Student: The target is an HTH domain-containing protein from Bacillaceae, with this sequence: MFITSREKAIIELIVKTSGKHTVHSLSAYLNVSGRTIQRNLKSIEGVLKQHQLELMRTSADGLFISGKNENIYRLIQQLAESEPTDETPEERKLRLLVTLLEEAPLSR

The starting minibinder is: PLSDEERRLEQSARTNLSNPRIFNRLMGSGLFKSPREAFEGMLQVMRARRDAARAAANGDYPAAAAALSQ

In silico complex, binder last:
């Protein structure tokens, strides 16, 4: 899965705040142009399709992900383990921790 | 003052960090300033994964996804 850190953050934000963010509000929140957000959303649409999901808009242009909620959860799990093409050191810390915990059994 | 649940998570994190394969990979990565930072990071990830697993076990996948996105 090819995804940038910003695209990962946008997916996670849309899942967390379903229907509450528009292109404009994401642009303001992330401090990037609306054009950049729309380019990121096009790439995100491709990722969502691979997981049987679809990017949708409310009547107020709020962004949400449509599809089985279990598939949304599995996408978020996969994002936590995937290496973004522009991964920061802080993101690498979290991914390394997730990777090692997936390899070790959790205490009962 | 920690709950029994938090004490168990702390013990599990200490157990994982006592494993030389895990400890050496974390500290050898150069990403963590200290074993304490690695321990605190591990607890944070363990807590998120446990909250997500509980939500998923109850069929509440939106809550599970939100827990992992924190």
């Amino acid at each position: 899965m090819f995804i940038t850190s910003r695209e990962k953050a946008i997916i996670e934000l849309i899942v967390k705040t379903s229907g509450k963010h528009t292109v404009h509000s994401l642009s303001a929140y992330l401090n990037v142009s609306g054009r950049t957000i729309q380019r990121n959303l096009k790439s995100i649409e491709g990722v969502l399709k691979q997981h049987q999901l679809e990017l949708m808009r409310t009547s107020a242009d709020g962004l949400f992900i449509s599809g089985k909620n279990e598939n949304i959860y599995r996408l978020i799990q996969q994002l936590a383990e995937s290496e973004p093409t522009d991964e920061t050191p802080e993101e690498r810390k979290l991914r390394l921790l997730v990777t090692l915990l997936e390899e070790a059994p959790l205490s009962r | 003052p920690l709950s029994d649940e938090e004490r168990r998570l702390e013990q599990s994190a200490r157990t994982n960090l006592s494993n030389p394969r895990i400890f050496n990979r974390l500290m050898g990565s150069g990403l963590f300033k200290s074993p304490r930072e690695a321990f605190e990071g591990m607890l944070q990830v363990m807590r998120a994964r446990r909250d997500a697993a509980r939500a998923a076990a109850n069929g509440d996948y939106p809550a599970a996804a939100a827990a992992l996105s924190q």

Tutor: All the structures and outcomes we discuss are model predictions, and none has been checked by experiment.

Student: The first step is F32->W + R49->K + L68->Q in the binder. What happens?

Tutor: Loop residue F32 lies against target K93 and L97. R49 in helix 3 touches target L101 and forms a salt bridge with E102, while L68 in helix 4 rests on target Y73, I76 and Q77. Predicted binding is reduced. The variant has no reliable pose, so the loss cannot be traced to one replacement.

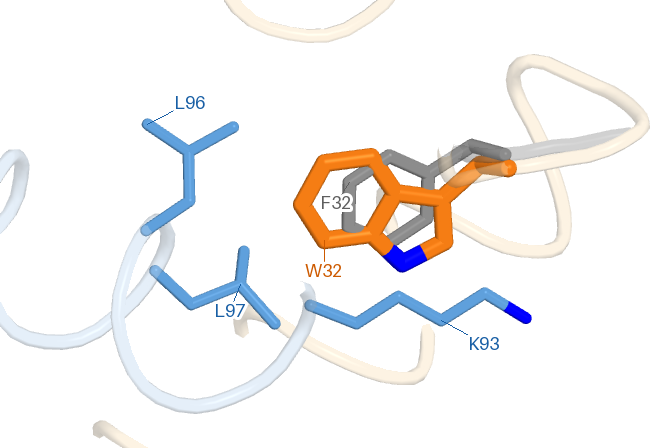
F32->W overlaid on the parent's pose near target K93, L96 and L97, with the old side chain gray, the new one orange and target residues blue. Here and below, any dashes link polar atoms that lie close in one sampled model; the text counts only contacts that most of the models share.

Student: What about Y61->H alone?

Tutor: Y61, in helix 4, packs against target N69, E70 and Y73. Computed binding goes down. The model cannot place this variant with confidence, but the smaller, more polar histidine may cover that patch less well.

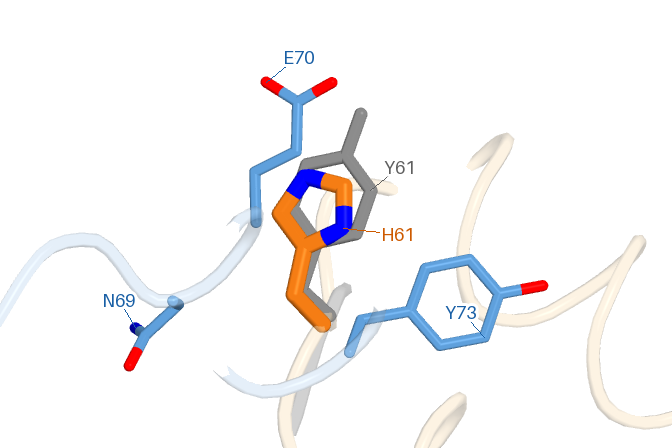
Y61->H overlaid on the parent's pose near target N69, E70 and Y73.

Student: And its neighbor, P62->G?

Tutor: P62 sits against target N69. The calculation favors this replacement, and it enters the parent sequence. Glycine only grazes N69, so contacts do not explain the gain; a more flexible backbone might help helix 4 settle.

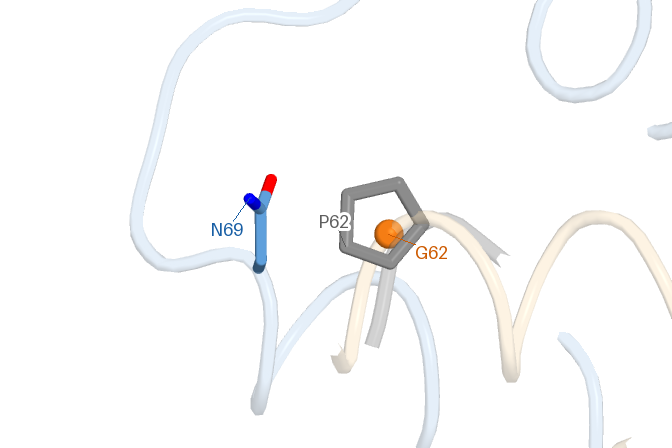
P62->G beside target N69.

Student: How does S12->D + N16->Y + S69->M fare?

Tutor: In helix 1, S12 has no stable contact and N16 just brushes target L101 and A104. S69, in helix 4, touches target E12. Predicted binding is improved, and all three are carried forward.

D12 now rests on target L106. Y16 packs against target L101, A104 and L106 and hydrogen-bonds to the backbone of L100, L101 and A104. M69 spreads across target E12, V15, K16 and I76. The larger side chains probably cover unused surface, though their individual shares are unknown.

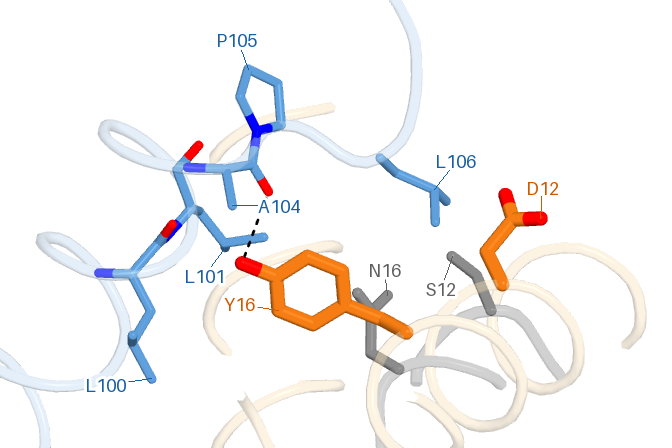
N16->Y and S12->D beside target L100, L101, A104, P105 and L106.

Student: Suppose we make V45->F + M69->P.

Tutor: V45, in helix 3, nestles among target L97, V98 and L101, and M69 has the contacts just described. Computed binding falls sharply, and no dependable pose emerges. Phenylalanine may be too bulky there, while proline gives up methionine's reach and can disturb a helix. Either could be responsible.

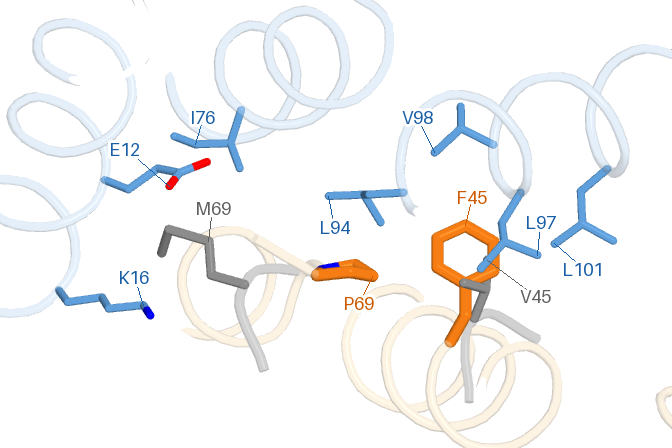
V45->F and M69->P with target E12, K16, I76, L94, L97, V98 and L101.

Student: What does V45->L + Y61->D do?

Tutor: V45 starts on that same hydrophobic patch, and Y61 on target N69, E70 and Y73. The pair is strongly disfavored by the calculation. L45 keeps valine's partners, but D61 makes no lasting contact. Binder L31 gains target L96, yet A56 and A64 lose target Y73, and R49 loses its salt bridge. I suspect the aspartate, which removes a ring and puts negative charge near target E70, but leucine may contribute.

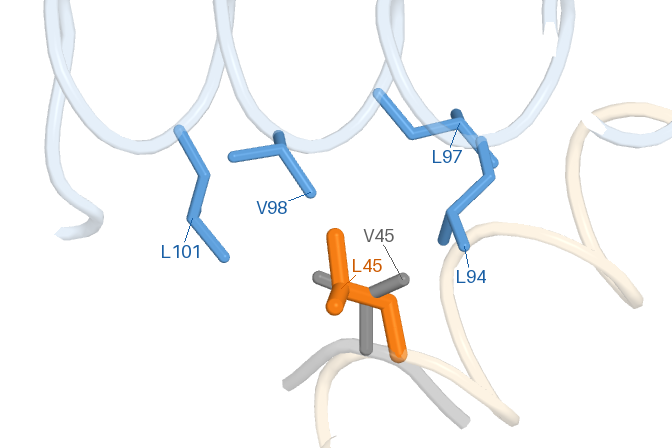
V45->L among target L94, L97, V98 and L101.

Student: Now consider Y16->E + G41->S.

Tutor: Y16 supplies packing and hydrogen bonds around target L100 to L106, while G41 in helix 3 hardly reaches target L97. Predicted binding is reduced. E16 retains only packing on L101, and S41 stays as marginal as glycine. A carboxylate seems a poor match for nonpolar side chains and backbone carbonyls, although serine's effect is not separated out.

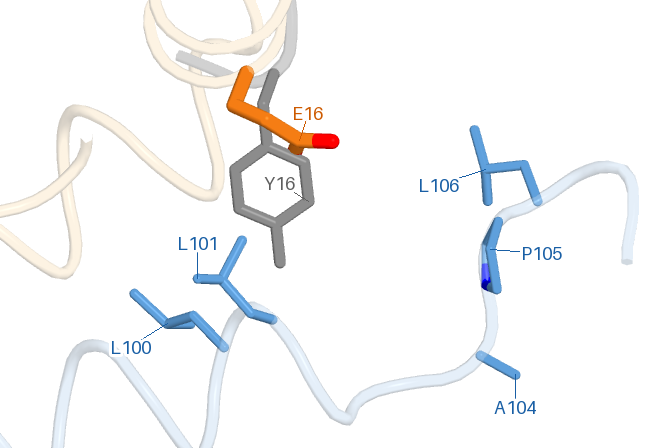
Y16->E beside target L100, L101, A104, P105 and L106.

Student: What comes of R49->M + A65->Y?

Tutor: R49 touches target L101 and pairs with E102; A65, in helix 4, lies against target Y73. Computed binding goes down a long way. M49 keeps L101 but cannot form the salt bridge, while Y65 contacts target V15, N69, I72, Y73 and I76. The lost charge pair or crowding by tyrosine could be the cause, so a broader footprint is no guarantee of a better prediction.

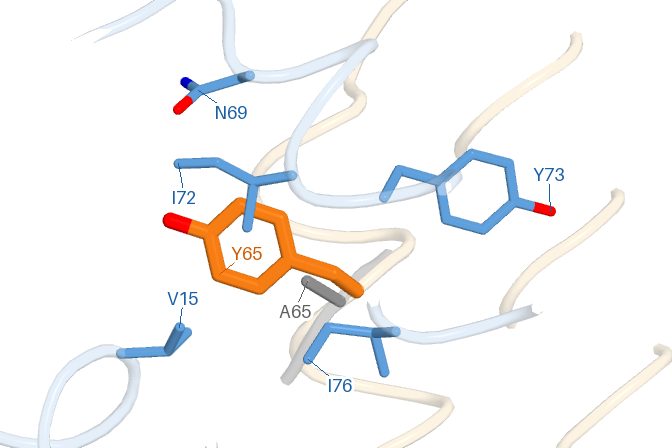
A65->Y among target V15, N69, I72, Y73 and I76.

Student: How does Y61->H behave in the current parent sequence?

Tutor: Y61 still lies against target N69, E70 and Y73. Predicted binding is greatly reduced. Histidine touches the same residues, and binder A65 even adds target I76, so the contacts alone do not account for it. Tyrosine's larger ring may simply fit more closely.

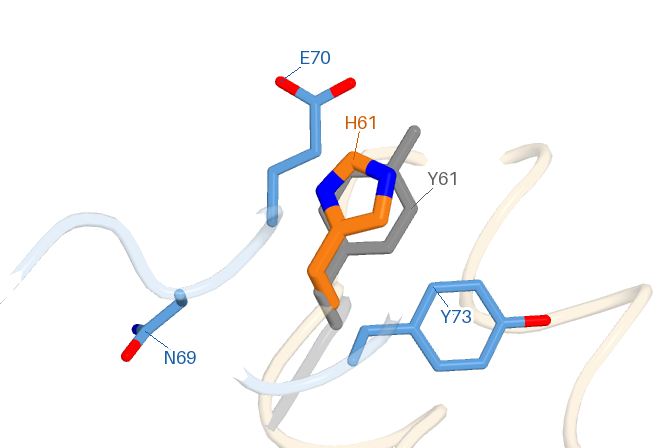
Y61->H beside target N69, E70 and Y73.

Student: And D12->I + Y16->H + L31->A?

Tutor: D12 rests on target L106, Y16 bonds to the nearby target backbone, and loop residue L31 leans on target R92 and K93. Predicted binding is essentially unchanged, and the parent sequence stays. All three new side chains make only faint contact. However, binder I22 takes over from R25 on target L100, and the backbone of binder S29 hydrogen-bonds to target R92. These adjustments may offset the losses, and Y16 appears dispensable in this combination.

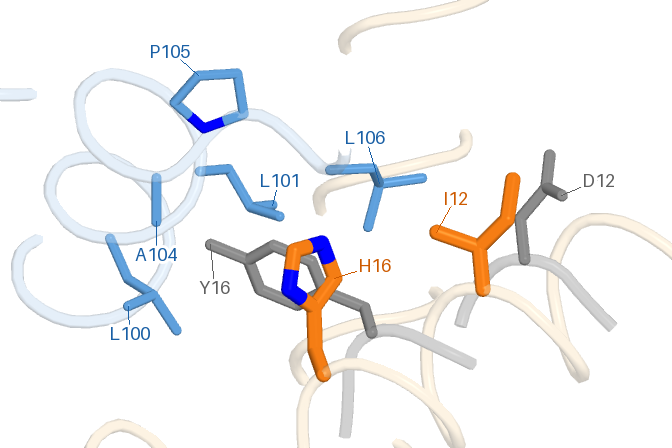
Y16->H and D12->I beside target L100, L101, A104, P105 and L106.

Student: What about D12->L + I22->L + A52->F?

Tutor: D12 touches target L106. I22 in helix 2 skims target L100 and A104, and A52 in helix 3 skims target Y73. The calculation strongly disfavors this set and gives no trustworthy pose. Phenylalanine is the largest size increase and might crowd the interface, but the leucines cannot be cleared.

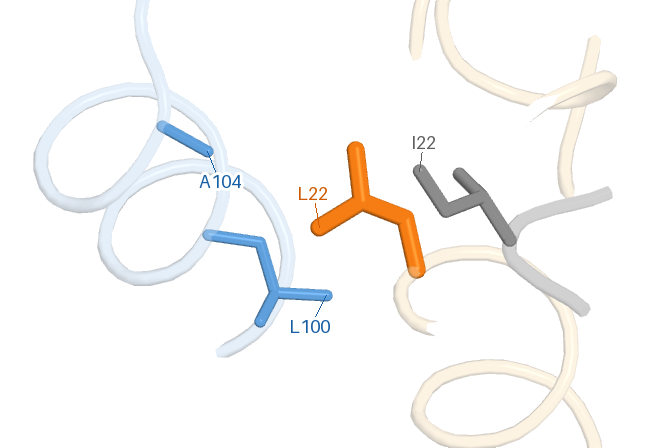
I22->L near target L100 and A104.

Student: Take F32->M + Y61->H.

Tutor: These rings lie on separate patches, F32 on target K93 and L97, and Y61 on target N69, E70 and Y73. Computed binding drops steeply, with the binder's placement uncertain. The histidine replacement alone already gives a large predicted loss, so this says little about methionine.

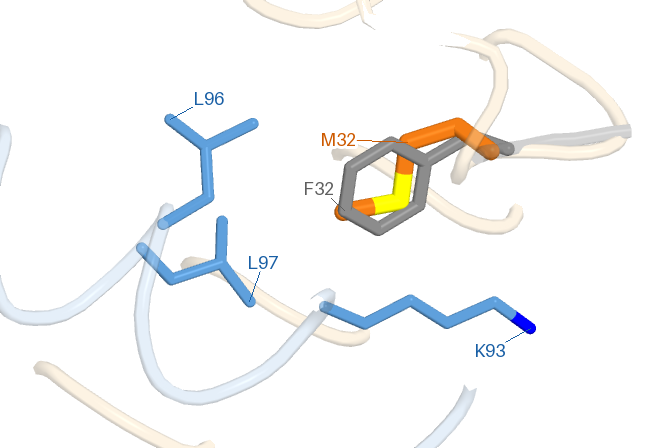
F32->M overlaid on the parent's pose near target K93, L96 and L97.

Student: How about L26->F?

Tutor: L26, in helix 2, meets target L96, L97 and L100. Predicted binding is reduced. Phenylalanine keeps those partners and binder D12 gains a salt bridge with target R108, but binder M42 loses target L101. The bigger ring probably shifts the surrounding packing.

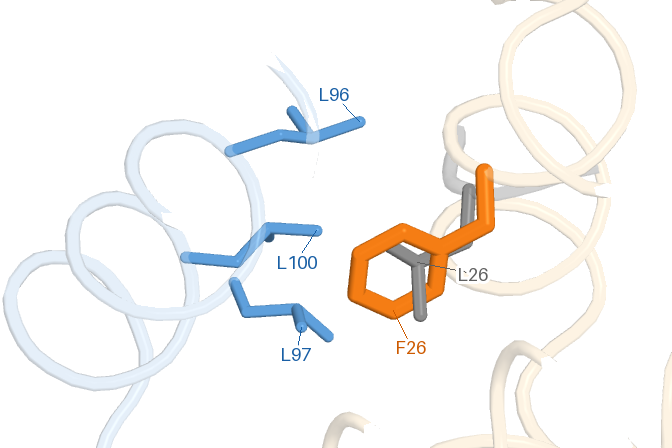
L26->F against target L96, L97 and L100.

Student: What happens with A66->L?

Tutor: A66, in helix 4, has no persistent target contact. Computed binding goes up, so L66 joins the parent sequence. Leucine reaches target K16, probably lying along the nonpolar stretch of the lysine, which alanine is too short to use.

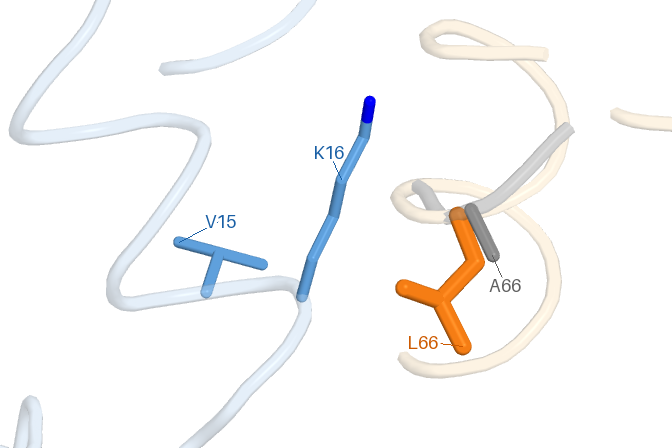
A66->L near target V15 and K16.

Student: And R8->E + R25->H?

Tutor: R8, in helix 1, makes no regular contact. R25, in helix 2, packs on target L100 and forms a salt bridge with E103. Predicted binding is improved, and both replacements are kept. E8 pairs with target R108. H25 gives up the E103 bridge but holds L100, which binder Y16 now packs against too. Reversing the charge near R108 is a plausible reason, though neither replacement is assessed alone.

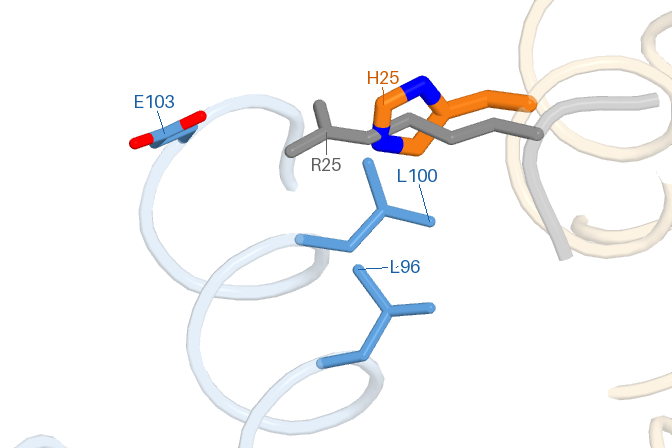
R25->H beside target L96, L100 and E103.

Student: What is the effect of T15->V + L31->Y?

Tutor: T15, in helix 1, lightly touches target L106, and L31 rests on target R92 and K93. The pair is disfavored by the calculation. V15 of the binder remains peripheral. Y31 packs against R92 and hydrogen-bonds to it, but leaves K93. The new bond may not repay the altered packing, and valine could also play a part.

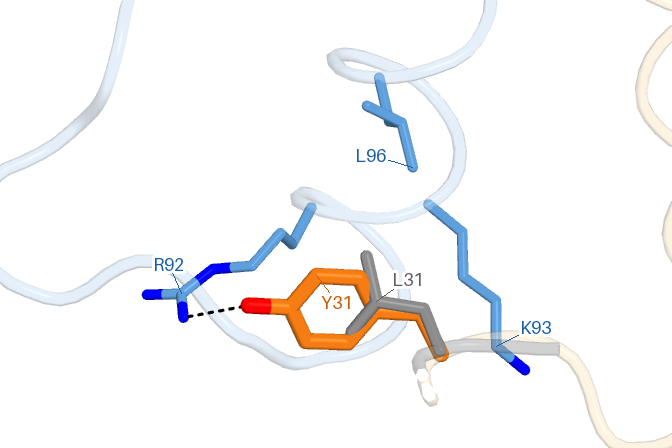
L31->Y near target R92, K93 and L96.

Student: Suppose we try M42->R.

Tutor: M42, in helix 3, packs against target L97 and L101. Computed binding goes down substantially. Arginine trades that packing for a hydrogen bond to the backbone of L97. Binder I22 picks up target L101, but D12 loses target L106, and Y16 loses its bonds to target L100 and A104. A charge in this hydrophobic patch probably unsettles the neighboring helix 1 as well.

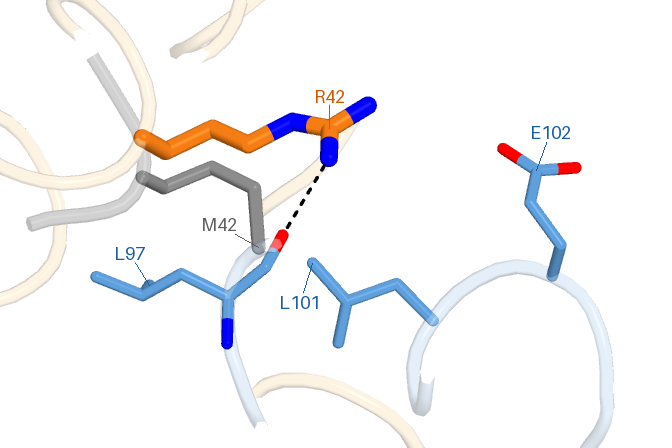
M42->R beside target L97, L101 and E102.

Student: What does A52->G do?

Tutor: A52 is only just in reach of target Y73. Predicted binding stays about the same, and the parent sequence keeps alanine. Glycine's contact is equally faint, suggesting that the methyl group contributes little.

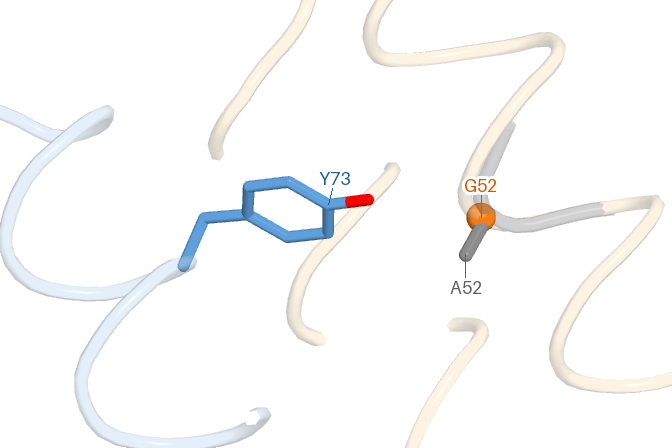
A52->G near target Y73.

Student: Which design comes out best overall?

Tutor: The one carrying R8->E + S12->D + N16->Y + R25->H + P62->G + A66->L + S69->M. Its predicted binding is far better than the starting design's, and its interface is modelled with confidence.

Its sequence is: PLSDEERELEQDARTYLSNPRIFNHLMGSGLFKSPREAFEGMLQVMRARRDAARAAANGDYGAAALALMQ

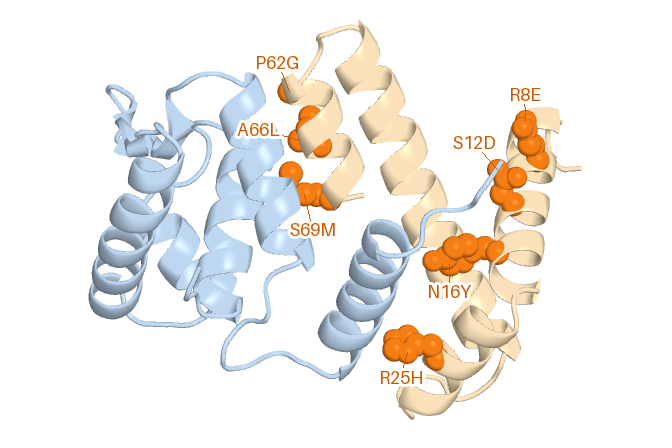
The final complex, with the target pale blue, the binder pale orange and side chains that differ from the start as orange spheres.

Student: So what does this target want from a binder?

Tutor: The predictions favor hydrophobic cover over two regions. Target L96, L97, V98, L100 and L101 are met by binder L26, F32, M42, V45 and M46, with leucine preferred to phenylalanine at 26 and methionine to arginine at 42. The region around target Y73 and I76 takes binder Y61 and L68, with small alanines at 56, 64 and 65. Tyrosine at 61 beats histidine in both backgrounds, and glycine beats proline at 62.

At the edges, the favored design reaches target K16 with long nonpolar side chains at 66 and 69, and the backbone around target A104 with Y16. It also matches charges: binder E8 and D12 with target R108, binder E37 with target K93, and binder R49 with target E102. Support for many of these comes from contacts or combined replacements only.

The predictions argue against putting charge into the leucine patch, shrinking Y61 or enlarging L26. More tentatively, they discourage bulky rings at 45, 52 and 65, glutamate at 16, proline at 69 and removing the salt bridge made by R49.